The target was a DUF5655 domain-containing protein from Flavobacteriaceae, with the sequence: MKPAENYILDQPEPYKSILMHLQILIESTFPEVDLQFKWNIPFYYLEQKPFCYLNPSKKKGYVDVAFWASAHLTKYNEHLISENRKVVKSLRYYKLEDINEEILLTVLKEAHQLKGKGFYKKKD

Its binding site combined strands and loops rich in aromatic and basic side chains. The starting binder was a nanobody: EVQLVESGGGLVQPGRSLTLSCAASGFAVSLNEMGWYRQAPGKQRELVAAIIEEETLYADSVKGRFTISRDNAKNSIYLQMNSLRPEDTALYYCAASLSVRSPFYWGQGTQVTVSS

The two are predicted to dock like this:
């Protein structure tokens, strides 16, 4: 079992159920993604480049799906949370029922098309 | 107990070089976004350079003259400043963004003064 899968199974509810659902959606949509354990959280790579990661915050009571391509995302921006972060944007879920599959998959598909664009938005 | 300690500042003549160092404790530099910011008197604090993974970002005013680097074994980042100009005079801060959802942590700063 991969380290990130062990991590997910070890989380208390509701974080475990949210993380497992996100794992199923991401991996079924993009079978080629590589799940690693980085920054002590589940971290997906696409073609050996960072793609997205699953960041539970037990102190604040949510799970974030954060995107490496955040600087380049254009779709569903009103649903993406920045919270004074310079680059990273995330979709945030407090409970399993918060997961809107249309929004999640739309943003994931845009992020997938943006692979290789890097973390930073380069000027001109 | 996150700490960022800058060093290497000083008074130098225009055209000379300096290397700033930032030693981090309480977290791993390799796992976080790290950066250098500067603030000149009467101006807003501005980004100088940032690094995450193998990607870097530079302010336009320092491109080609400054280089950010990271040494994971020493848990430190550096700023190599070449071809220094009087307008580079500022208090230089090391910064870290832990877990990408947290606010920045700041060091105390190290003064760089470029003057004849």
């Amino acid at each position: 079992m991969k380290p990130a899968e062990n991590y997910i199974l070890d989380q208390p509810e509701p974080y475990k159920s949210i993380l497992m659902h996100l794992q199923i959606l991401i991996e079924s949509t993009f079978p080629e993604v590589d799940l690693q354990f980085k920054w002590n959280i589940p971290f997906y790579y696409l073609e050996q480049k960072p793609f997205c990661y699953l960041n539970p915050s037990k102190k604040k009571g949510y799970v974030d799906v954060a995107f490496w391509a955040s600087a380049h995302l254009t779709k569903y921006n009103e649903h993406l949370i920045s919270e004074n972060r310079k680059v990273v944007k995330s979709l945030r879920y407090y409970k399993l029922e918060d997961i809107n599959e249309e929004i999640l998959l739309t943003v994931l598909k845009e992020a997938h098309q943006l692979k290789g664009k890097g973390f930073y938005k380069k000027k001109d | 107990e996150v700490q960022l300690v800058e060093s290497g500042g000083g008074l130098v003549q225009p055209g000379r070089s300096l290397t700033l160092s930032c030693a981090a404790s309480g977290f791993a530099v390799s796992l976080n976004e790290m950066g250098w910011y500067r603030q000149a008197p009467g101006k807003q604090r501005e980004l100088v350079a940032a690094i995450i993974e193998e990607e870097t970002l530079y302010a336009d005013s320092v491109k080609g003259r400054f280089t950010i680097s990271r040494d994971n074994a020493k848990n430190s980042i550096y700023l190599q400043m070449n071809s220094l100009r009087p307008e580079d005079t500022a208090l230089y801060y090391c910064a870290a963004s832990l877990s990408v959802r947290s606010p920045f942590y700041w060091g105390q700063g190290t003064q760089v003064t470029v003057s004849s």

Residues were numbered sequentially along each chain, not by an antibody scheme. Initially, the binder's CDR1 loop met target W39, CDR2 lay against target W39, W68, F119 and Y120, and CDR3 reached target Y53, N55, R85, K86 and V88. All structures and binding changes were computational predictions rather than experimental observations.

## Round 1: L57V+S99N

L57V+S99N gave a predicted gain and was kept. In CDR2, the smaller V57 still rested on target Y120, while in CDR3, N99 reached target W39 where serine had lacked a stable partner. That contact may have helped, although the replacements were not separated.

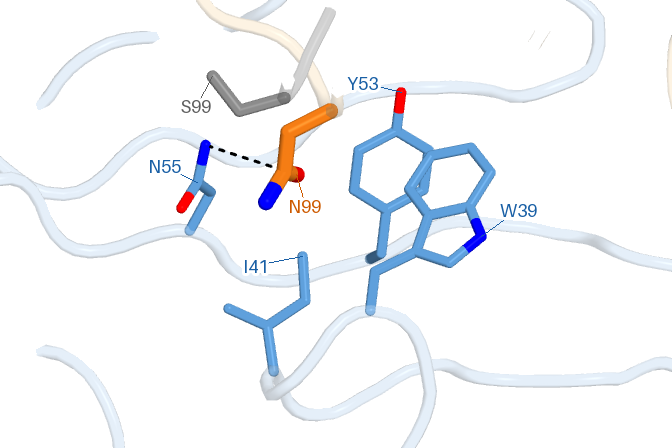
S99N near target W39, Y53 and N55, with the old side chain gray, the new one orange and target residues blue. Each close-up shows one of several predicted models, with close polar atoms joined by dashes; the text counts only contacts that most of the models share.

## Round 2: V100S+F104D

V100S+F104D brought a predicted loss and was discarded. In CDR3, V100 had packed against target Y53, R85 and V88, and F104 against target K86. The variant could not be placed reliably, perhaps because both smaller, polar side chains offered less packing surface.

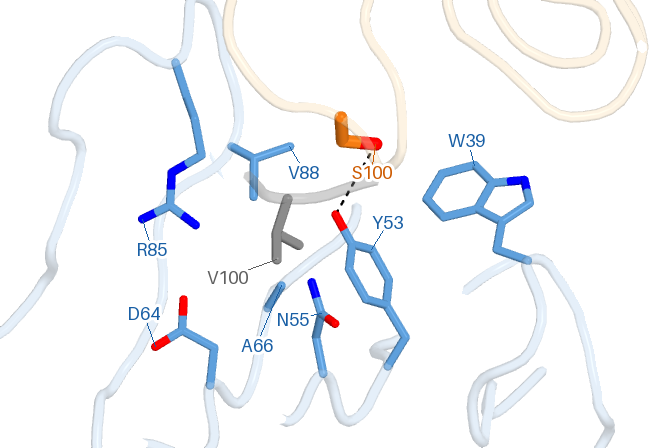
V100S among target Y53, R85 and V88.

## Round 3: S30D+T56A+V100D

A predicted gain made S30D+T56A+V100D the best design so far. D100 gave up valine's contact with target V88 but formed hydrogen bonds to target Y53 and N55 and a salt bridge with target R85. Binder positions 30 and 56 remained peripheral, while binder L31 gained target K38. A carboxylate suited to these polar, basic neighbours was the likeliest explanation, though it was not isolated.

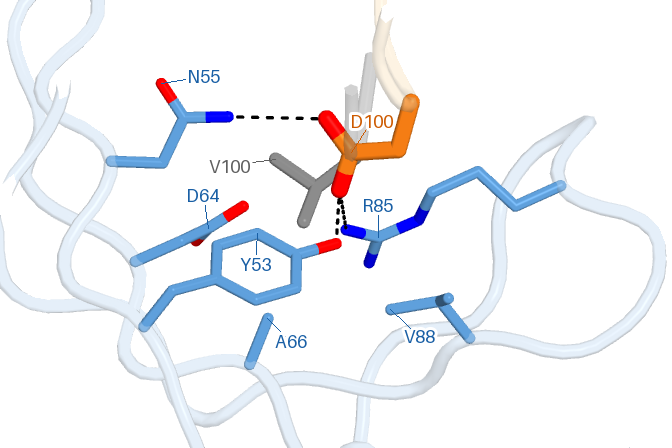
V100D beside target Y53, N55 and R85.

## Round 4: E55Y+R101Y

E55Y+R101Y was rejected after a large predicted loss. In CDR2, E55 had hydrogen-bonded to the backbone of target F119 and Y120; in CDR3, R101 had contacted target N55 and paired with target D64. No dependable pose emerged, and the bulky, neutral rings may have disrupted either set of interactions.

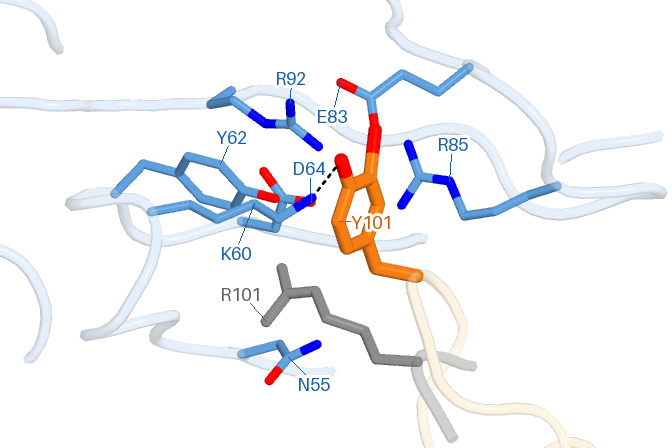
R101Y near target N55, D64 and R92.

## Round 5: I51P

I51P caused a large predicted loss and was dropped. I51 in CDR2 had only grazed target Y120, and the variant's placement was uncertain. Proline restricts the backbone and lacks an amide hydrogen, so it may have distorted the segment supporting the neighbouring contacts.

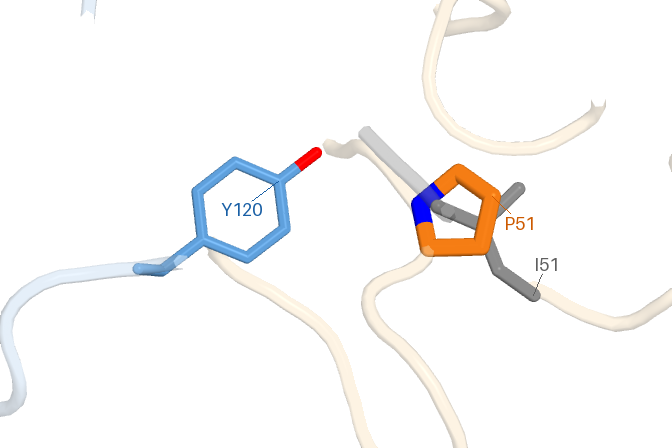
I51P near target Y120, with the variant laid onto the earlier pose.

## Round 6: E53M

E53M produced a predicted gain and was carried forward. Methionine preserved this CDR2 position's contact with target W68 and added target P50. In CDR1, L31 gained target F43 and W68, and N32 hydrogen-bonded to target W39. A flexible, nonpolar chain probably suited this hydrophobic patch better than a carboxylate.

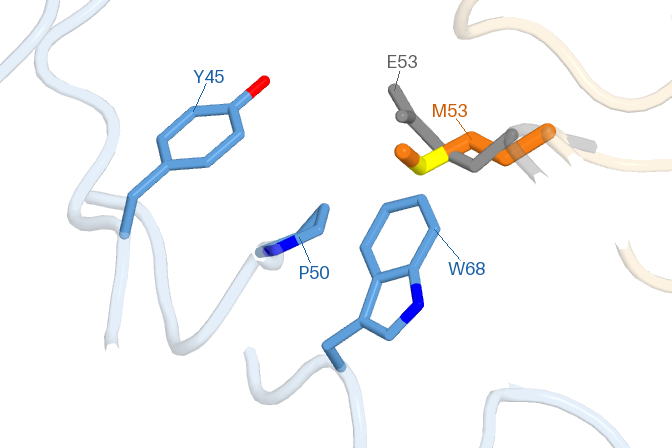
E53M beside target Y45, P50 and W68.

## Round 7: L31S+R101G

With L31S+R101G came a predicted gain, and both replacements were retained. Of leucine's four target partners, S31 kept only W39, while G101 exchanged arginine's hydrogen bond to target N55 for one from its backbone to target N84.

The pose shifted: the backbones of binder D30 and I51 bonded to target W39 and Y120, respectively, and binder A50 settled against target Y120. Binder N32 and Y37 lost hydrogen bonds, and M53 left target P50. Smaller side chains may have allowed a better overall fit.

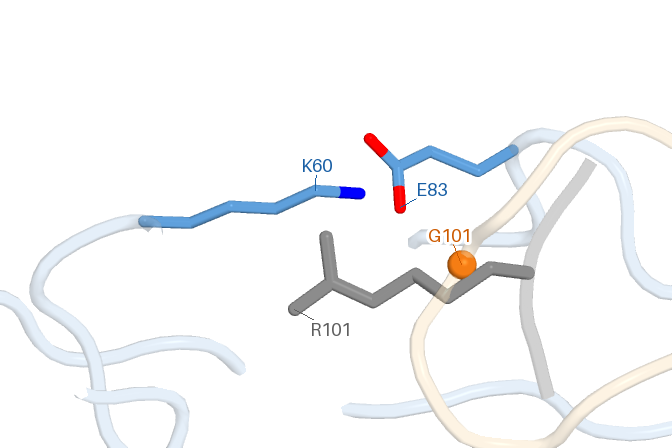
R101G near target K60 and E83, with the old binder laid onto the new pose.

## Round 8: I52L+S97G+D100N

I52L+S97G+D100N led to a large predicted loss and was set aside. I52 had nestled among target W39, W68, F119 and Y120, S97 had brushed target residues 84 to 86, and D100 by then bonded to target K60 through its backbone. Without a trustworthy pose, the effects of altered branching, flexibility and charge could not be distinguished.

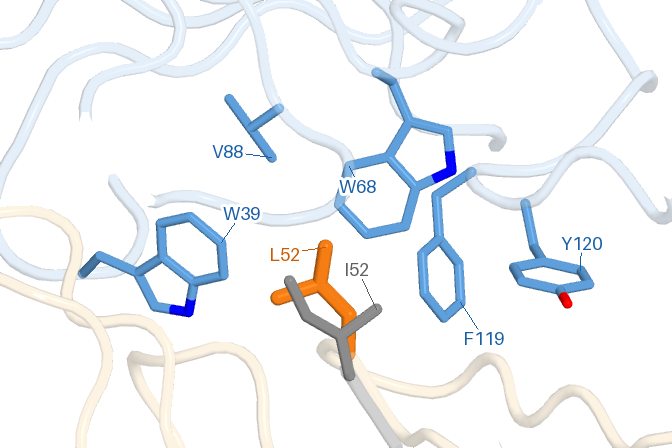
I52L among target W39, W68, V88, F119 and Y120.

## Round 9: I52L

Alone, I52L gave a large predicted loss and was not kept. Leucine retained target W39, W68 and F119 but lost Y120. Moving the branch point may have spoiled the fit among these rings, and this replacement could have sufficed to explain round 8.

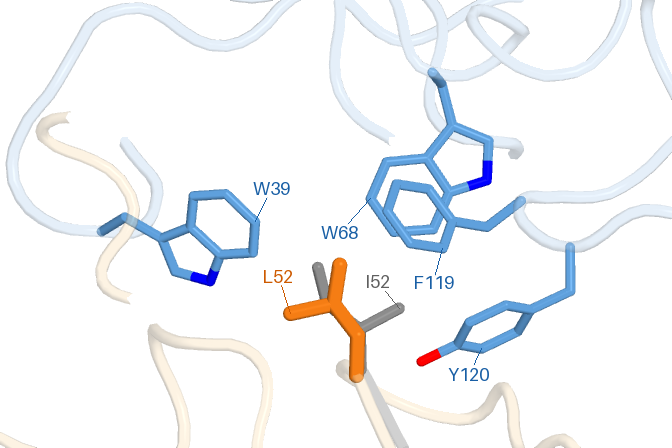
I52L beside target W39, W68, F119 and Y120.

## Round 10: D100Y

A large predicted loss ruled out D100Y. In place of the backbone bond to target K60, tyrosine packed against target W39, I41, Y53 and N55 and bonded to the W39 backbone. However, binder I51 lost its bond to target Y120, and binder N99 lost its packing on target W39 and bond to target Y53. Accommodating the ring apparently cost more than it returned.

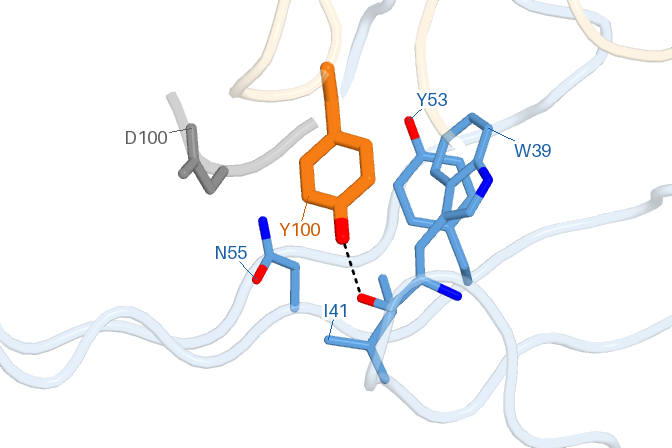
D100Y near target W39, I41, Y53 and N55, with the old binder laid onto the new pose.

## Round 11: D100E

D100E incurred a large predicted loss and was discarded. The binder adopted a different pose, with E100 merely skimming target K49 and the bond to target K60 gone. Since charge was conserved, side-chain length probably mattered.

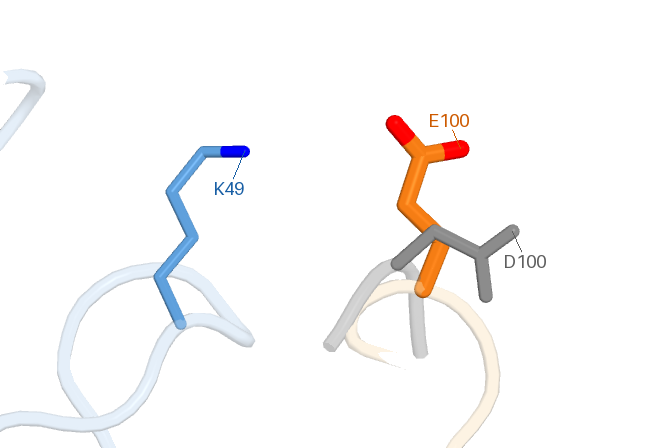
D100E near target K49, with the old binder laid onto the new pose.

## Round 12: D30S+V57L+N99G

D30S+V57L+N99G gave a large predicted loss, leaving the best design so far unchanged. In a different pose, S30 lacked the backbone bond to target W39, and L57 met target I41 instead of Y120. N99 had engaged target W39, Y53 and N55, whereas glycine made only glancing contacts elsewhere. Removing the asparagine was a plausible but unproven cause.

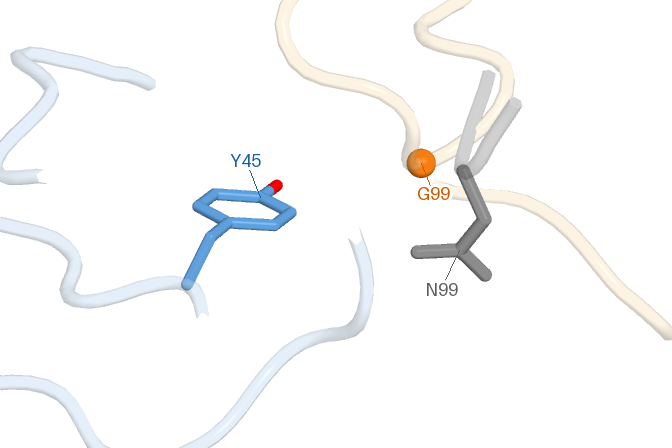
N99G near target Y45, with the old binder laid onto the new pose.

## Round 13: D30S+S31T+M53E

The outcome of D30S+S31T+M53E was a large predicted loss, and it was dropped. Binder D30 and S31 had contacted target W39, and M53 had lain against target W39, F43 and W68. The new arrangement was unresolved, but restoring a charge beside those rings may have been unfavourable.

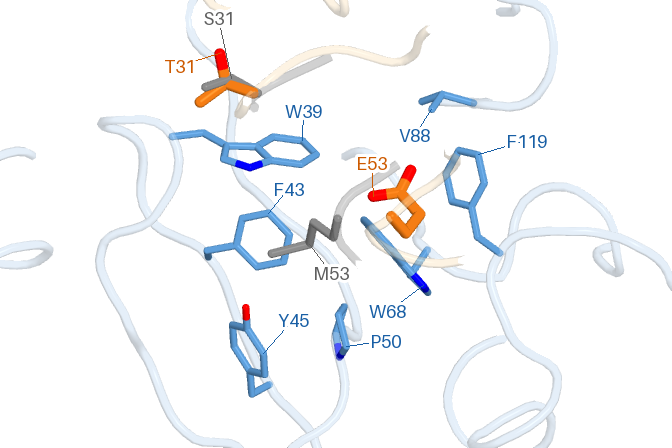
M53E+S31T near target W39, F43 and W68, with the variant laid onto the earlier pose.

## Round 14: D30G

D30G left predicted binding essentially unchanged and was not adopted. Glycine preserved the backbone hydrogen bond to target W39, suggesting that the side chain at this CDR1 position contributed little.

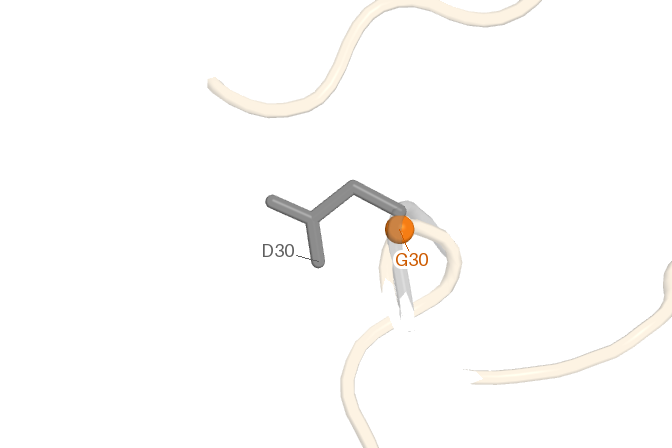
D30G, with no target residue close enough to be drawn.

## Round 15: M53E+N99G

M53E+N99G was rejected with a large predicted loss. It removed both the methionine against target W39, F43 and W68 and the amide bonded to target Y53, and no reliable pose remained. Each replacement had appeared in an earlier losing combination, but neither was tried alone.

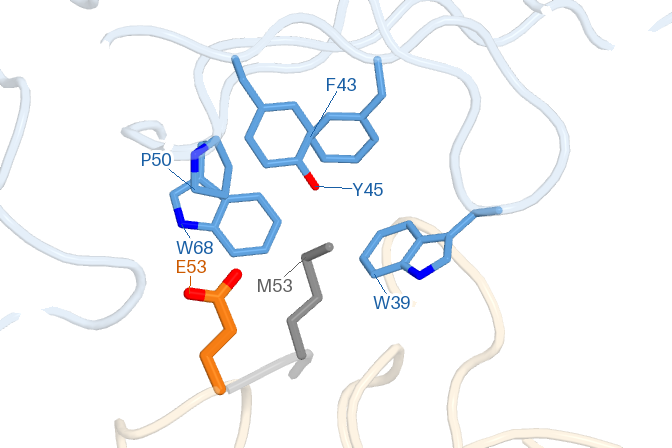
M53E among target W39, F43 and W68.

## Round 16: D30F+N99Y+F104E

A large predicted loss followed D30F+N99Y+F104E, which was not retained. Binder D30 had contacted target W39, N99 had engaged target W39, Y53 and N55, and F104 had leaned on target K86. Crowding by the new rings or removal of the old one might have been responsible, but the pose was too uncertain to tell.

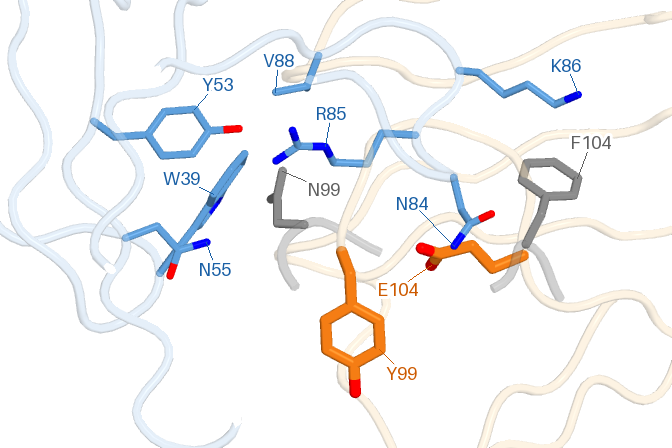
N99Y+F104E near target W39, Y53 and K86, with the variant laid onto the earlier pose.

## Round 17: I52M

I52M yielded a predicted gain and was kept. Like leucine, methionine contacted target W39, W68 and F119 without Y120, so that missing contact alone could not explain round 9. An unbranched chain may have adapted better to the rings. Binder M53 traded target F43 for K38, framework D60 formed a salt bridge with target K123, and binder S97 packed against target K86, while binder N99 left target W39.

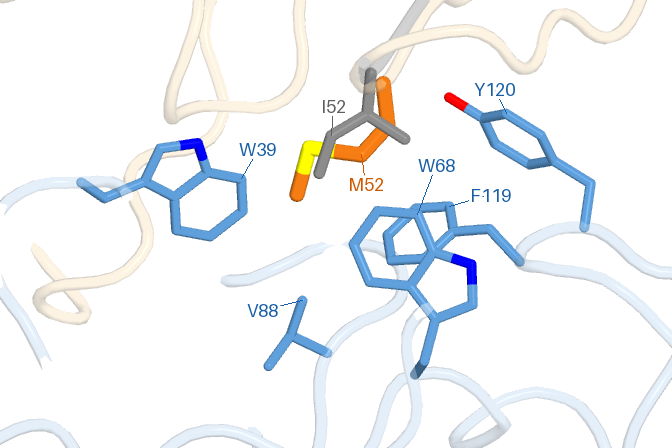
I52M among target W39, W68, F119 and Y120.

## The resulting interface

The best design overall carried S30D+L31S+I52M+E53M+T56A+L57V+S99N+V100D+R101G and showed a large predicted gain over the start: EVQLVESGGGLVQPGRSLTLSCAASGFAVDSNEMGWYRQAPGKQRELVAAIMMEEAVYADSVKGRFTISRDNAKNSIYLQMNSLRPEDTALYYCAASLNDGSPFYWGQGTQVTVSS

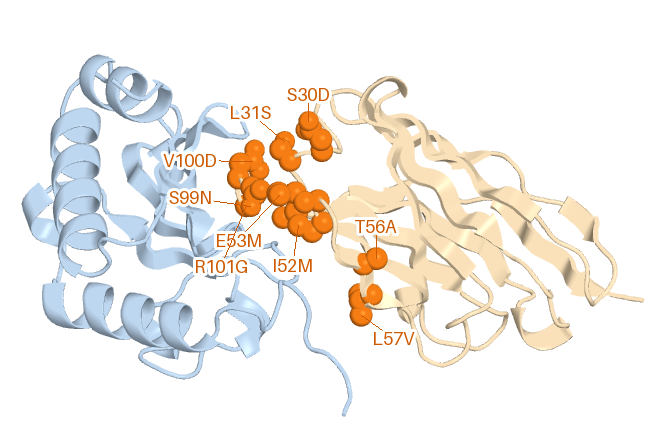
The final complex, with the target pale blue, the binder pale orange and side chains differing from the start as orange spheres.

The predictions favoured flexible, nonpolar methionines at binder positions 52 and 53 against target W39 and W68, each supported by a single replacement. Binder E33, A50, E55, V57 and the I51 backbone surrounded target Y120. In CDR3, they favoured a short, acidic side chain at 100 and, on evidence from combinations only, an asparagine at 99 bonding to target Y53 and a phenylalanine at 104 against target K86. Small residues at binder positions 31 and 101 were favoured as a pair, while position 30 appeared to act through its backbone. The clearest choices to avoid in the modelled binder were proline at 51, leucine at 52, glutamate at 53, and tyrosine or glutamate at 100.